The target is a THUMP domain-containing protein from Sulfolobaceae.

Target sequence: MMWQNPKALVTTKPGKGRKCINEILNRILIKDIDARVIEYVQNVAIVYSNLDSLVVYGLLFASPPSCAEKVYPFQLIINSTNEKEIVVNVINFIKNKTKDLKTFYVRCYNRGIDVNCREIEMGVGIGLKGLINVDFKDPEVVLHVNVLKEFAGISLLRKNQEKFRATLLDKI

Starting minibinder sequence: SEEKLEAALQKVKDAGELMKVSMKNKPKYLARKRELRKEAGEDSEEAEAEDAEDEDDFERDLFRIVLRGVLKALRILQ

In silico complex, binder last:
Amino acid sequence: MMWQNPKALVTTKPGKGRKCINEILNRILIKDIDARVIEYVQNVAIVYSNLDSLVVYGLLFASPPSCAEKVYPFQLIINSTNEKEIVVNVINFIKNKTKDLKTFYVRCYNRGIDVNCREIEMGVGIGLKGLINVDFKDPEVVLHVNVLKEFAGISLLRKNQEKFRATLLDKI
Amino acid sequence: SEEKLEAALQKVKDAGELMKVSMKNKPKYLARKRELRKEAGEDSEEAEAEDAEDEDDFERDLFRIVLRGVLKALRILQ
């Protein structure tokens, strides 16, 4: 079976299993009846959809699944797990995304694979030095690099936008 | 400002269109949920109860998503 169009990674609370997968899926099924959600590794779900990654993100934040802790919309897919290839593609991505960014922070995550995340984080930071500088405390954006067995998914978010904490729905 | 009003009106229109389209798609949503339960080997003698639960989930989640769109429109006007 070939799963195409990975659009987001969702981290989940321990012990929720299939109920959590269904909660995530239900949100996406509202707009995409052909969506699928799989448990990729323990506590990590991947959303497959024909929707844009930021639409998937918006659906999940509009009605957060009770089991979900973080969501990473994939705004770029790199069909490689090689650290240097990931670094090159990530640098090109953020350069093309905005001219006005001055600070950022890079986080790399291994999801069922063991790549050198420090090499990726340092490589991107060094490659952008002087253009967009690393700031660990108050970055304008955070670049999340989720490396899976077959590809890397890239998410460019503001600080804490991957977390389901204190959403607008909780204040209604 | 006229720009804020137009943006807020567009968000209300988008929310209303989502409600209309999704409600027409509700039978397909329910059929898909039944299909997924069957694929997982979760056949149930209580299919009517599972359909009712799925329908409640659909309506609740859709309503929350639509409501968030309306609330965003209100924030534009602030």

All structures and outcomes here are computed predictions, not laboratory measurements.

## Design 1: D61Y

Binder D61, on helix 2, forms a salt bridge with target R27, rests against it, and hydrogen bonds to target S63. With D61Y, the design is predicted to bind worse than the start, which remains the running best. The variant cannot be placed reliably on the target; a bulky ring probably fits poorly where a short polar side chain sat.

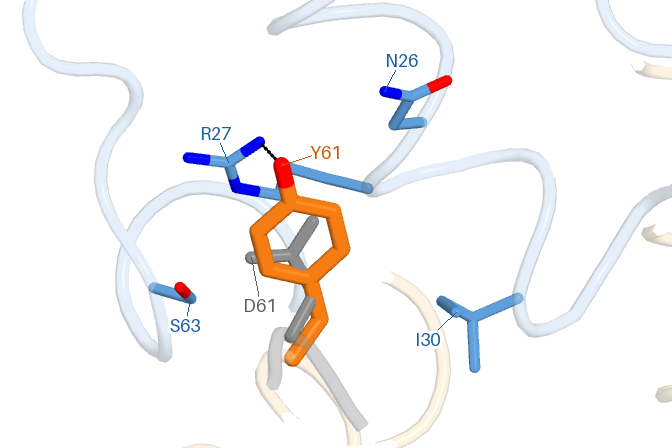
D61Y near target N26, R27, I30 and S63, with the old side chain gray, the new one orange and target residues blue. These views use one predicted model apiece and draw its polar contacts as dashes; only those that persist from model to model count as bonds in the text.

## Design 2: R32E

R32E reverses a charge on binder helix 1, where the arginine touches target I33, hydrogen bonds to its backbone and lies near the positive target R36. The edit is expected to reduce affinity sharply and is dropped. No dependable binding geometry emerges. Glutamate cannot donate the backbone hydrogen bond, which likely outweighs any attraction to R36.

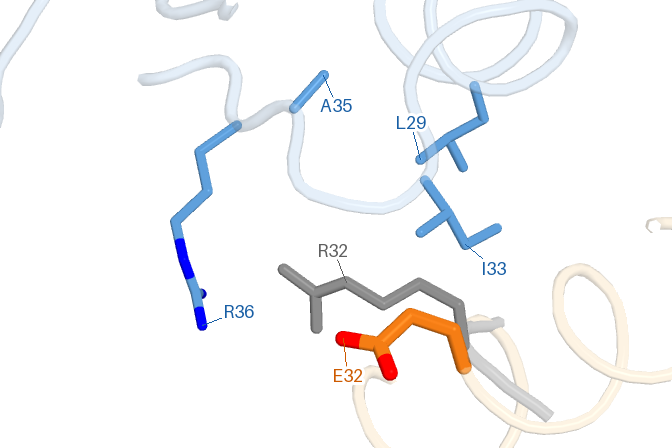
R32E laid onto the earlier design's pose, with target L29, I33, A35 and R36.

## Design 3: Y29N

Binder Y29, on helix 1, hydrogen bonds to target N26 and leans on target L29. Y29N is predicted to bind far worse, so the start stays in place. The new contacts are uncertain, but asparagine is probably too short to supply both the polar contact and the ring's packing.

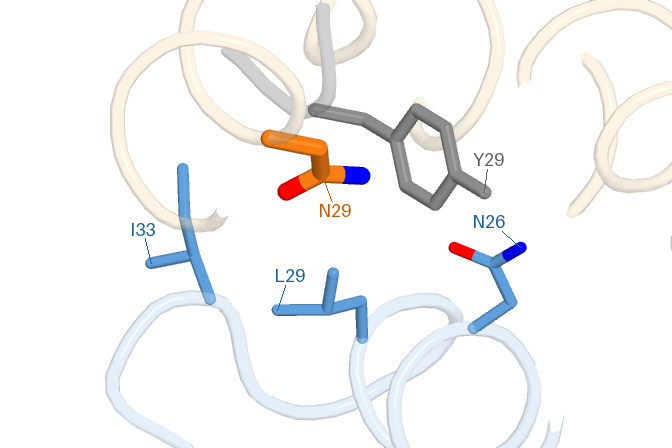
Y29N beside target N26, L29 and I33.

## Design 4: L18F

L18F enlarges a binder side chain on helix 1 that rests on target K31. This design is predicted to bind better and becomes the running best. F18 keeps the K31 contact and also reaches target I30, already touched by binder helix 2 in the starting design. The ring plausibly buries more of this nonpolar surface.

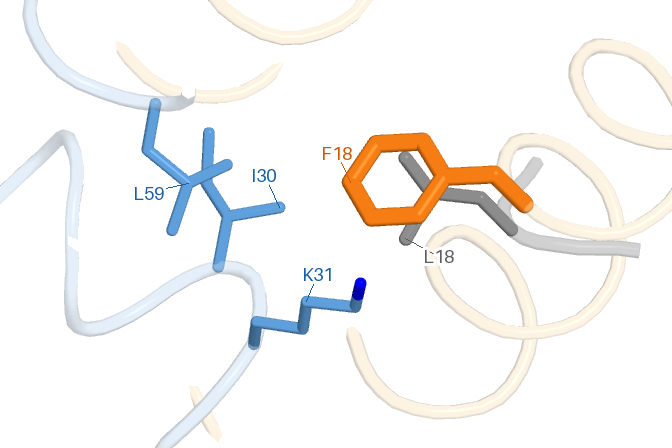
L18F with target I30, K31 and L59.

## Design 5: E42R

Binder loop residue E42 pairs with target R18 in the starting design but has no stable contact in the running best. E42R is expected to leave affinity about the same and is not kept. R42 lies against target R18, so added packing may offset the repulsion between positive charges.

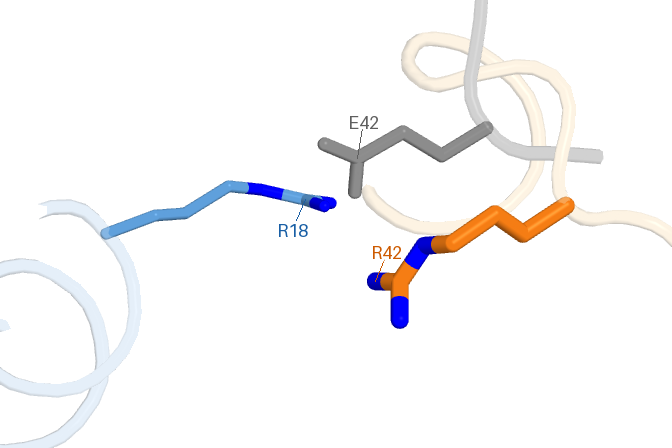
E42R next to target R18.

## Design 6: R32A

R32A trims the binder arginine that holds target I33 through packing and a backbone hydrogen bond. The result is predicted to bind worse than the running best and is set aside. A32 only grazes I33, and binder D61 loses its hydrogen bond to target S63. Removing the charge near target R36 apparently does not repay these losses.

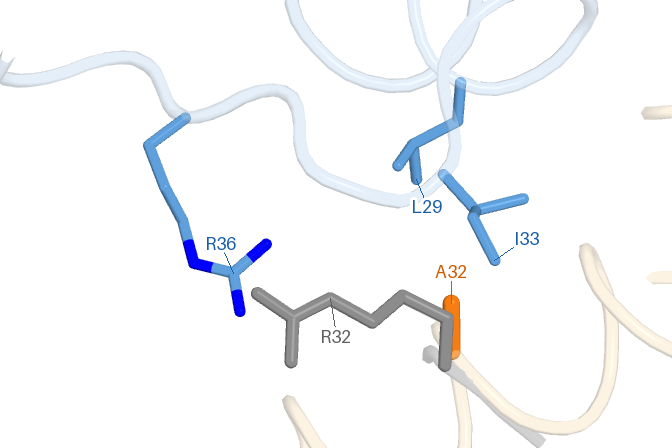
R32A with target L29, I33 and R36.

## Design 7: K28L

Binder K28, on helix 1, makes only glancing contact with target I33 in the running best. K28L is expected to reduce affinity, so lysine stays. L28 does settle against I33, a reasonable nonpolar pairing, and the contacts do not explain the decline.

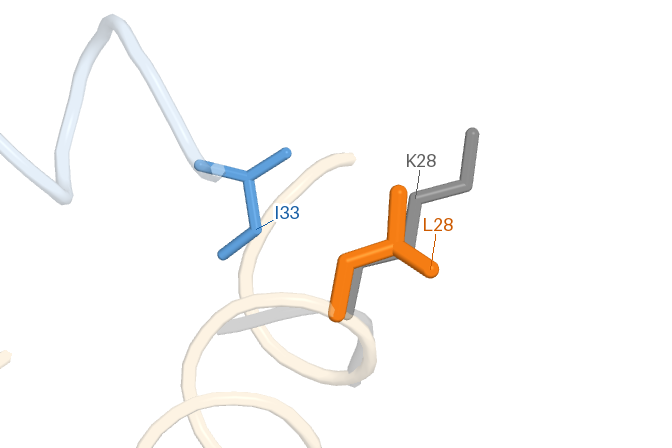
K28L beside target I33.

## Design 8: F18Y

F18Y adds a hydroxyl to the binder ring that covers target I30 and K31. The design is predicted to bind worse, and F18 is retained. Y18 touches K31 but loses I30. Elsewhere, binder N25 gains a hydrogen bond to the I30 backbone and binder R64 meets target L169, seemingly without compensating. The hydroxyl may be awkward to bury against a nonpolar surface.

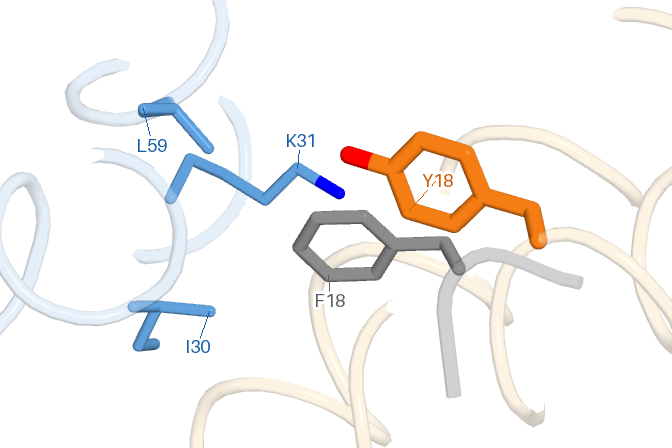
F18Y with target I30, K31 and L59.

## Design 9: L67M

On helix 2, binder L67 just brushes target L169. L67M is predicted to bind about as well as the running best and is not carried forward. M67 finds no consistent partner, suggesting that this position contributes little to the interface.

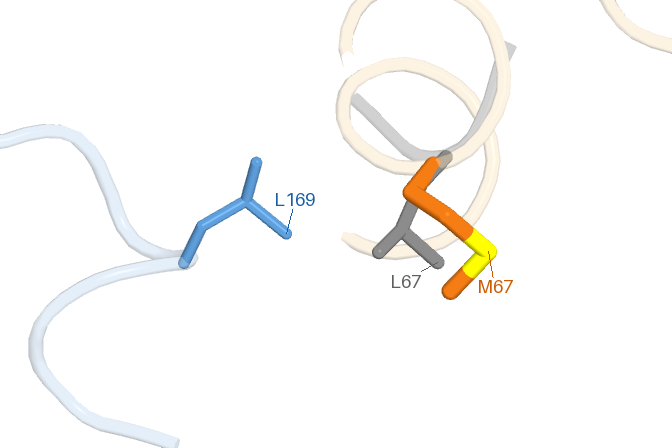
L67M near target L169.

## Design 10: R32L

R32L puts a nonpolar side chain in place of the binder arginine that lies on target I33 and bonds to its backbone. It is expected to reduce affinity greatly and is discarded. The variant has no trustworthy placement. Leucine, like glutamate and alanine, lacks a side-chain hydrogen bond donor, which suggests that nonpolar contact alone is insufficient here.

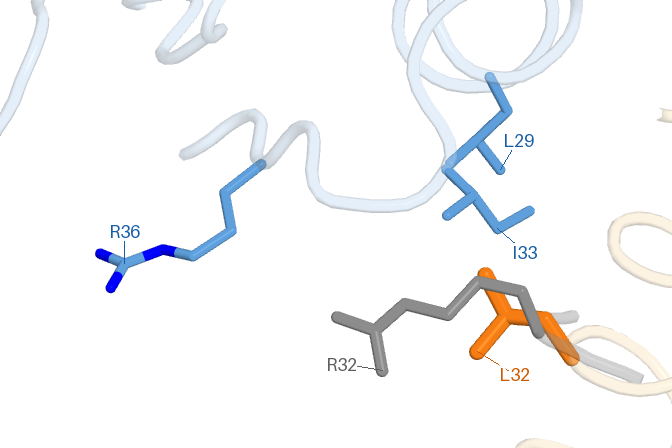
R32L with target L29, I33 and R36.

## Design 11: I65V

Binder I65, on helix 2, sits against target A62, and I65V shortens it by one carbon. This design is predicted to bind far worse, leaving the running best unchanged.

V65 still touches A62, but contacts shift on binder helix 1. Y29 loses target I30 and E39 loses its salt bridge with target R36, while R32 gains contact with target L29 and a hydrogen bond to the backbone of target A35. Isoleucine's extra bulk may help set how the whole binder sits.

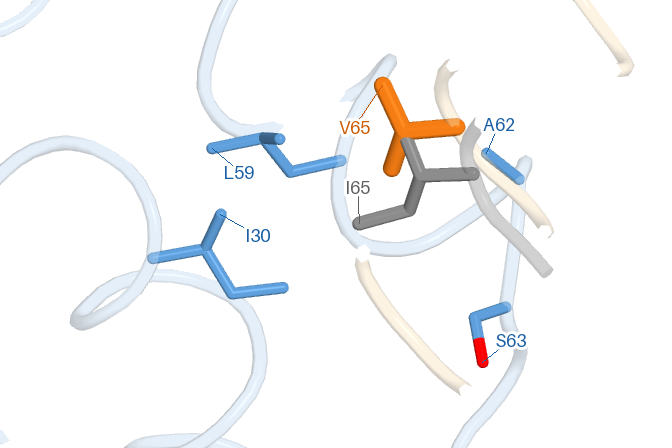
I65V among target I30, L59, A62 and S63.

## Design 12: E39W

E39W replaces the glutamate on binder helix 1 that forms a salt bridge with target R36. The edit is expected to reduce affinity and is not adopted. W39 makes no lasting contact with the target, so the likely cost is a charge pair given up with nothing in return.

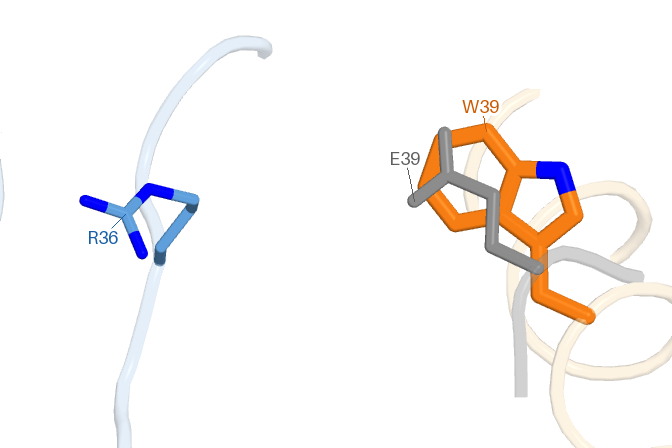
E39W near target R36.

## Design 13: R68F

Binder R68, on helix 2, hydrogen bonds to the backbone of target F61 and touches target A62. R68F is expected to enhance affinity, and it joins L18F in the running best. F68 gives up the hydrogen bond but stays on A62, while binder F18 gains contact with target L59. A ring probably suits the nonpolar surface at A62, where burying a charge would be costly.

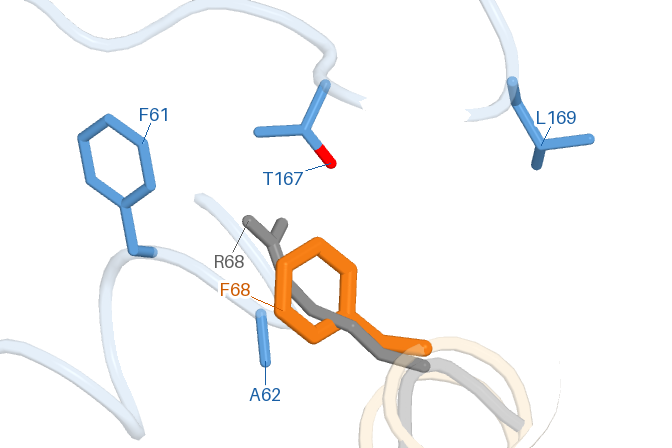
R68F with target F61, A62, T167 and L169.

## Design 14: D61N

D61N neutralizes the binder aspartate that lies against target R27, forms a salt bridge with it and hydrogen bonds to target S63. Predicted to bind better, this design becomes the running best, now L18F+R68F+D61N.

N61 hydrogen bonds to both partners and still rests on R27. Binder E42 regains its salt bridge with target R18 and binder R75 bonds to the backbone of target I172, although binder F18 loses target L59. Taken with D61Y, this suggests that compact size and hydrogen bonding matter more here than charge.

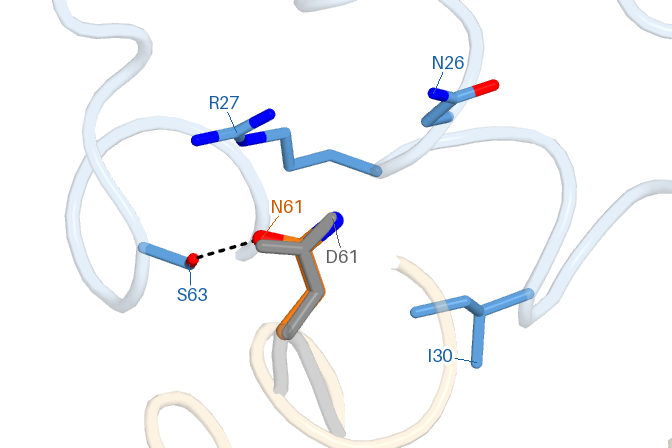
D61N with target N26, R27, I30 and S63.

## Design 15: K33A

Binder K33, on helix 1, hydrogen bonds to target N26 and lies along target L29. With K33A the binder is predicted to bind worse, so lysine is kept.

A33 scarcely reaches either residue. Binder Y29 gains further contact with target N26, and binder L36 meets target L25. However, binder E42, I65 and F68 lose target R18, S63 and K171, respectively. Lysine's reach and terminal amine probably help hold the helix in position.

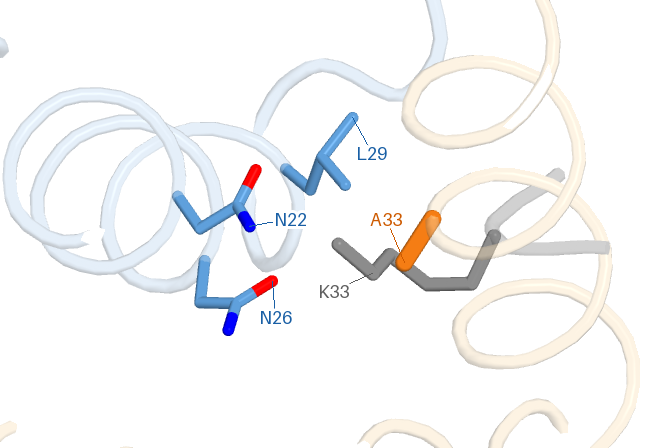
K33A beside target N22, N26 and L29.

## Design 16: D51E

D51E lengthens an acidic side chain on binder helix 2 that has no persistent target contact. Expected affinity is essentially unchanged, and the running best stands. E51 likewise engages nothing, which may explain the neutral result. Binder F18, K33 and E42 lose contact with target I30, L29 and R18, respectively, so a lost contact does not always carry a predicted cost.

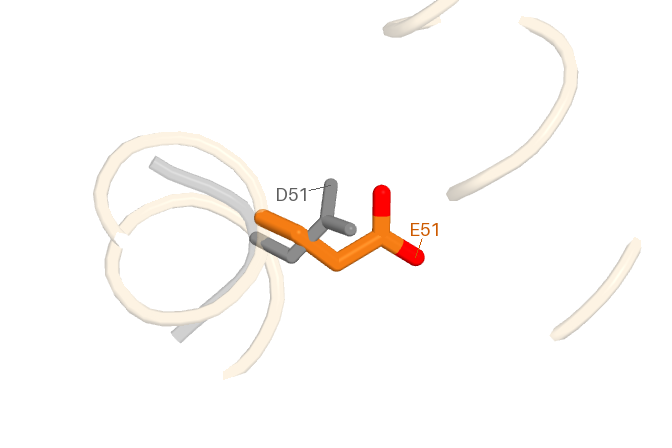
D51E, with no target residue close enough to be drawn.

## Design 17: K72Q

Binder K72, on helix 2, rests on I172, the target's last residue. K72Q is predicted to bind about as well as the running best and is not taken up. Q72 has no regular target contact, and binder F68 loses target K171. Binder R75 trades a backbone hydrogen bond with target L169 for one with K171, suggesting that this edge can rearrange at little cost.

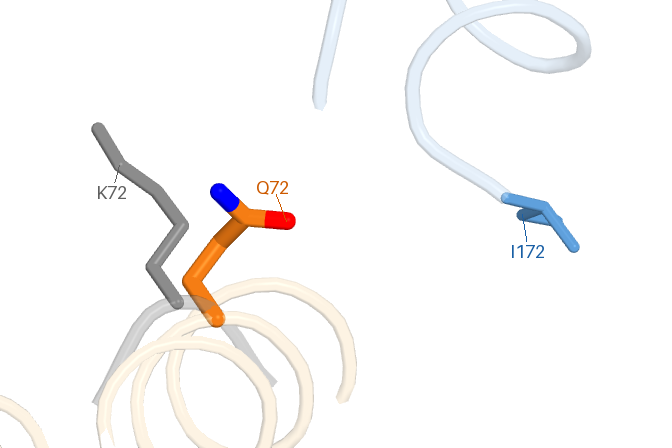
K72Q next to target I172.

## The resulting binder

The best design overall is L18F+D61N+R68F, which is predicted to bind far better than the start and has a confidently modelled interface.

Final sequence: SEEKLEAALQKVKDAGEFMKVSMKNKPKYLARKRELRKEAGEDSEEAEAEDAEDEDDFERNLFRIVLFGVLKALRILQ

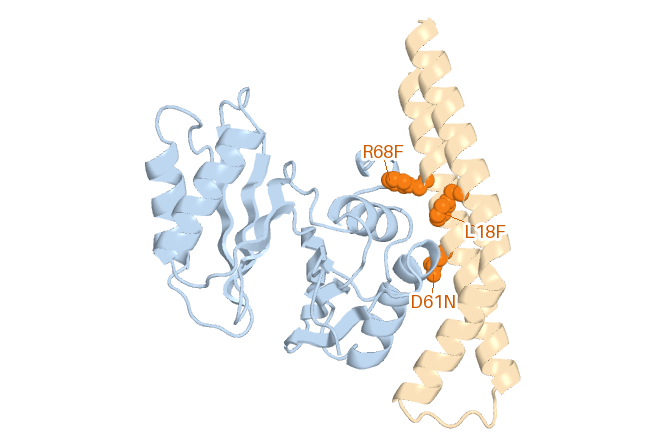
The whole final complex, with the target pale blue, the binder pale orange and the side chains changed by L18F+D61N+R68F as orange spheres.

## What this target wants

The predictions favor substantial nonpolar side chains over target I30, L59 and A62. That means phenylalanine at binder position 18, in preference to leucine or tyrosine, phenylalanine rather than arginine at 68, and isoleucine rather than valine at 65. Binder F58 also covers target I30, though no edit tests it.

Around that surface, they favor polar side chains of suitable length: binder Y29 and K33 for target N26 and L29, binder R32 for the backbone of target I33, and a compact, neutral N61 for target R27 and S63. Binder K28 and E39 are preferred to the replacements tried, although neither is a steady contact in the final model. Binder positions 42, 51, 67 and 72 each tolerate the one edit tried.

The largest predicted penalties come from shortening binder Y29 or I65 and from putting glutamate or leucine at 32. The predictions also argue against alanine at 32 or 33, and against bulky rings at the polar binder positions 39 and 61.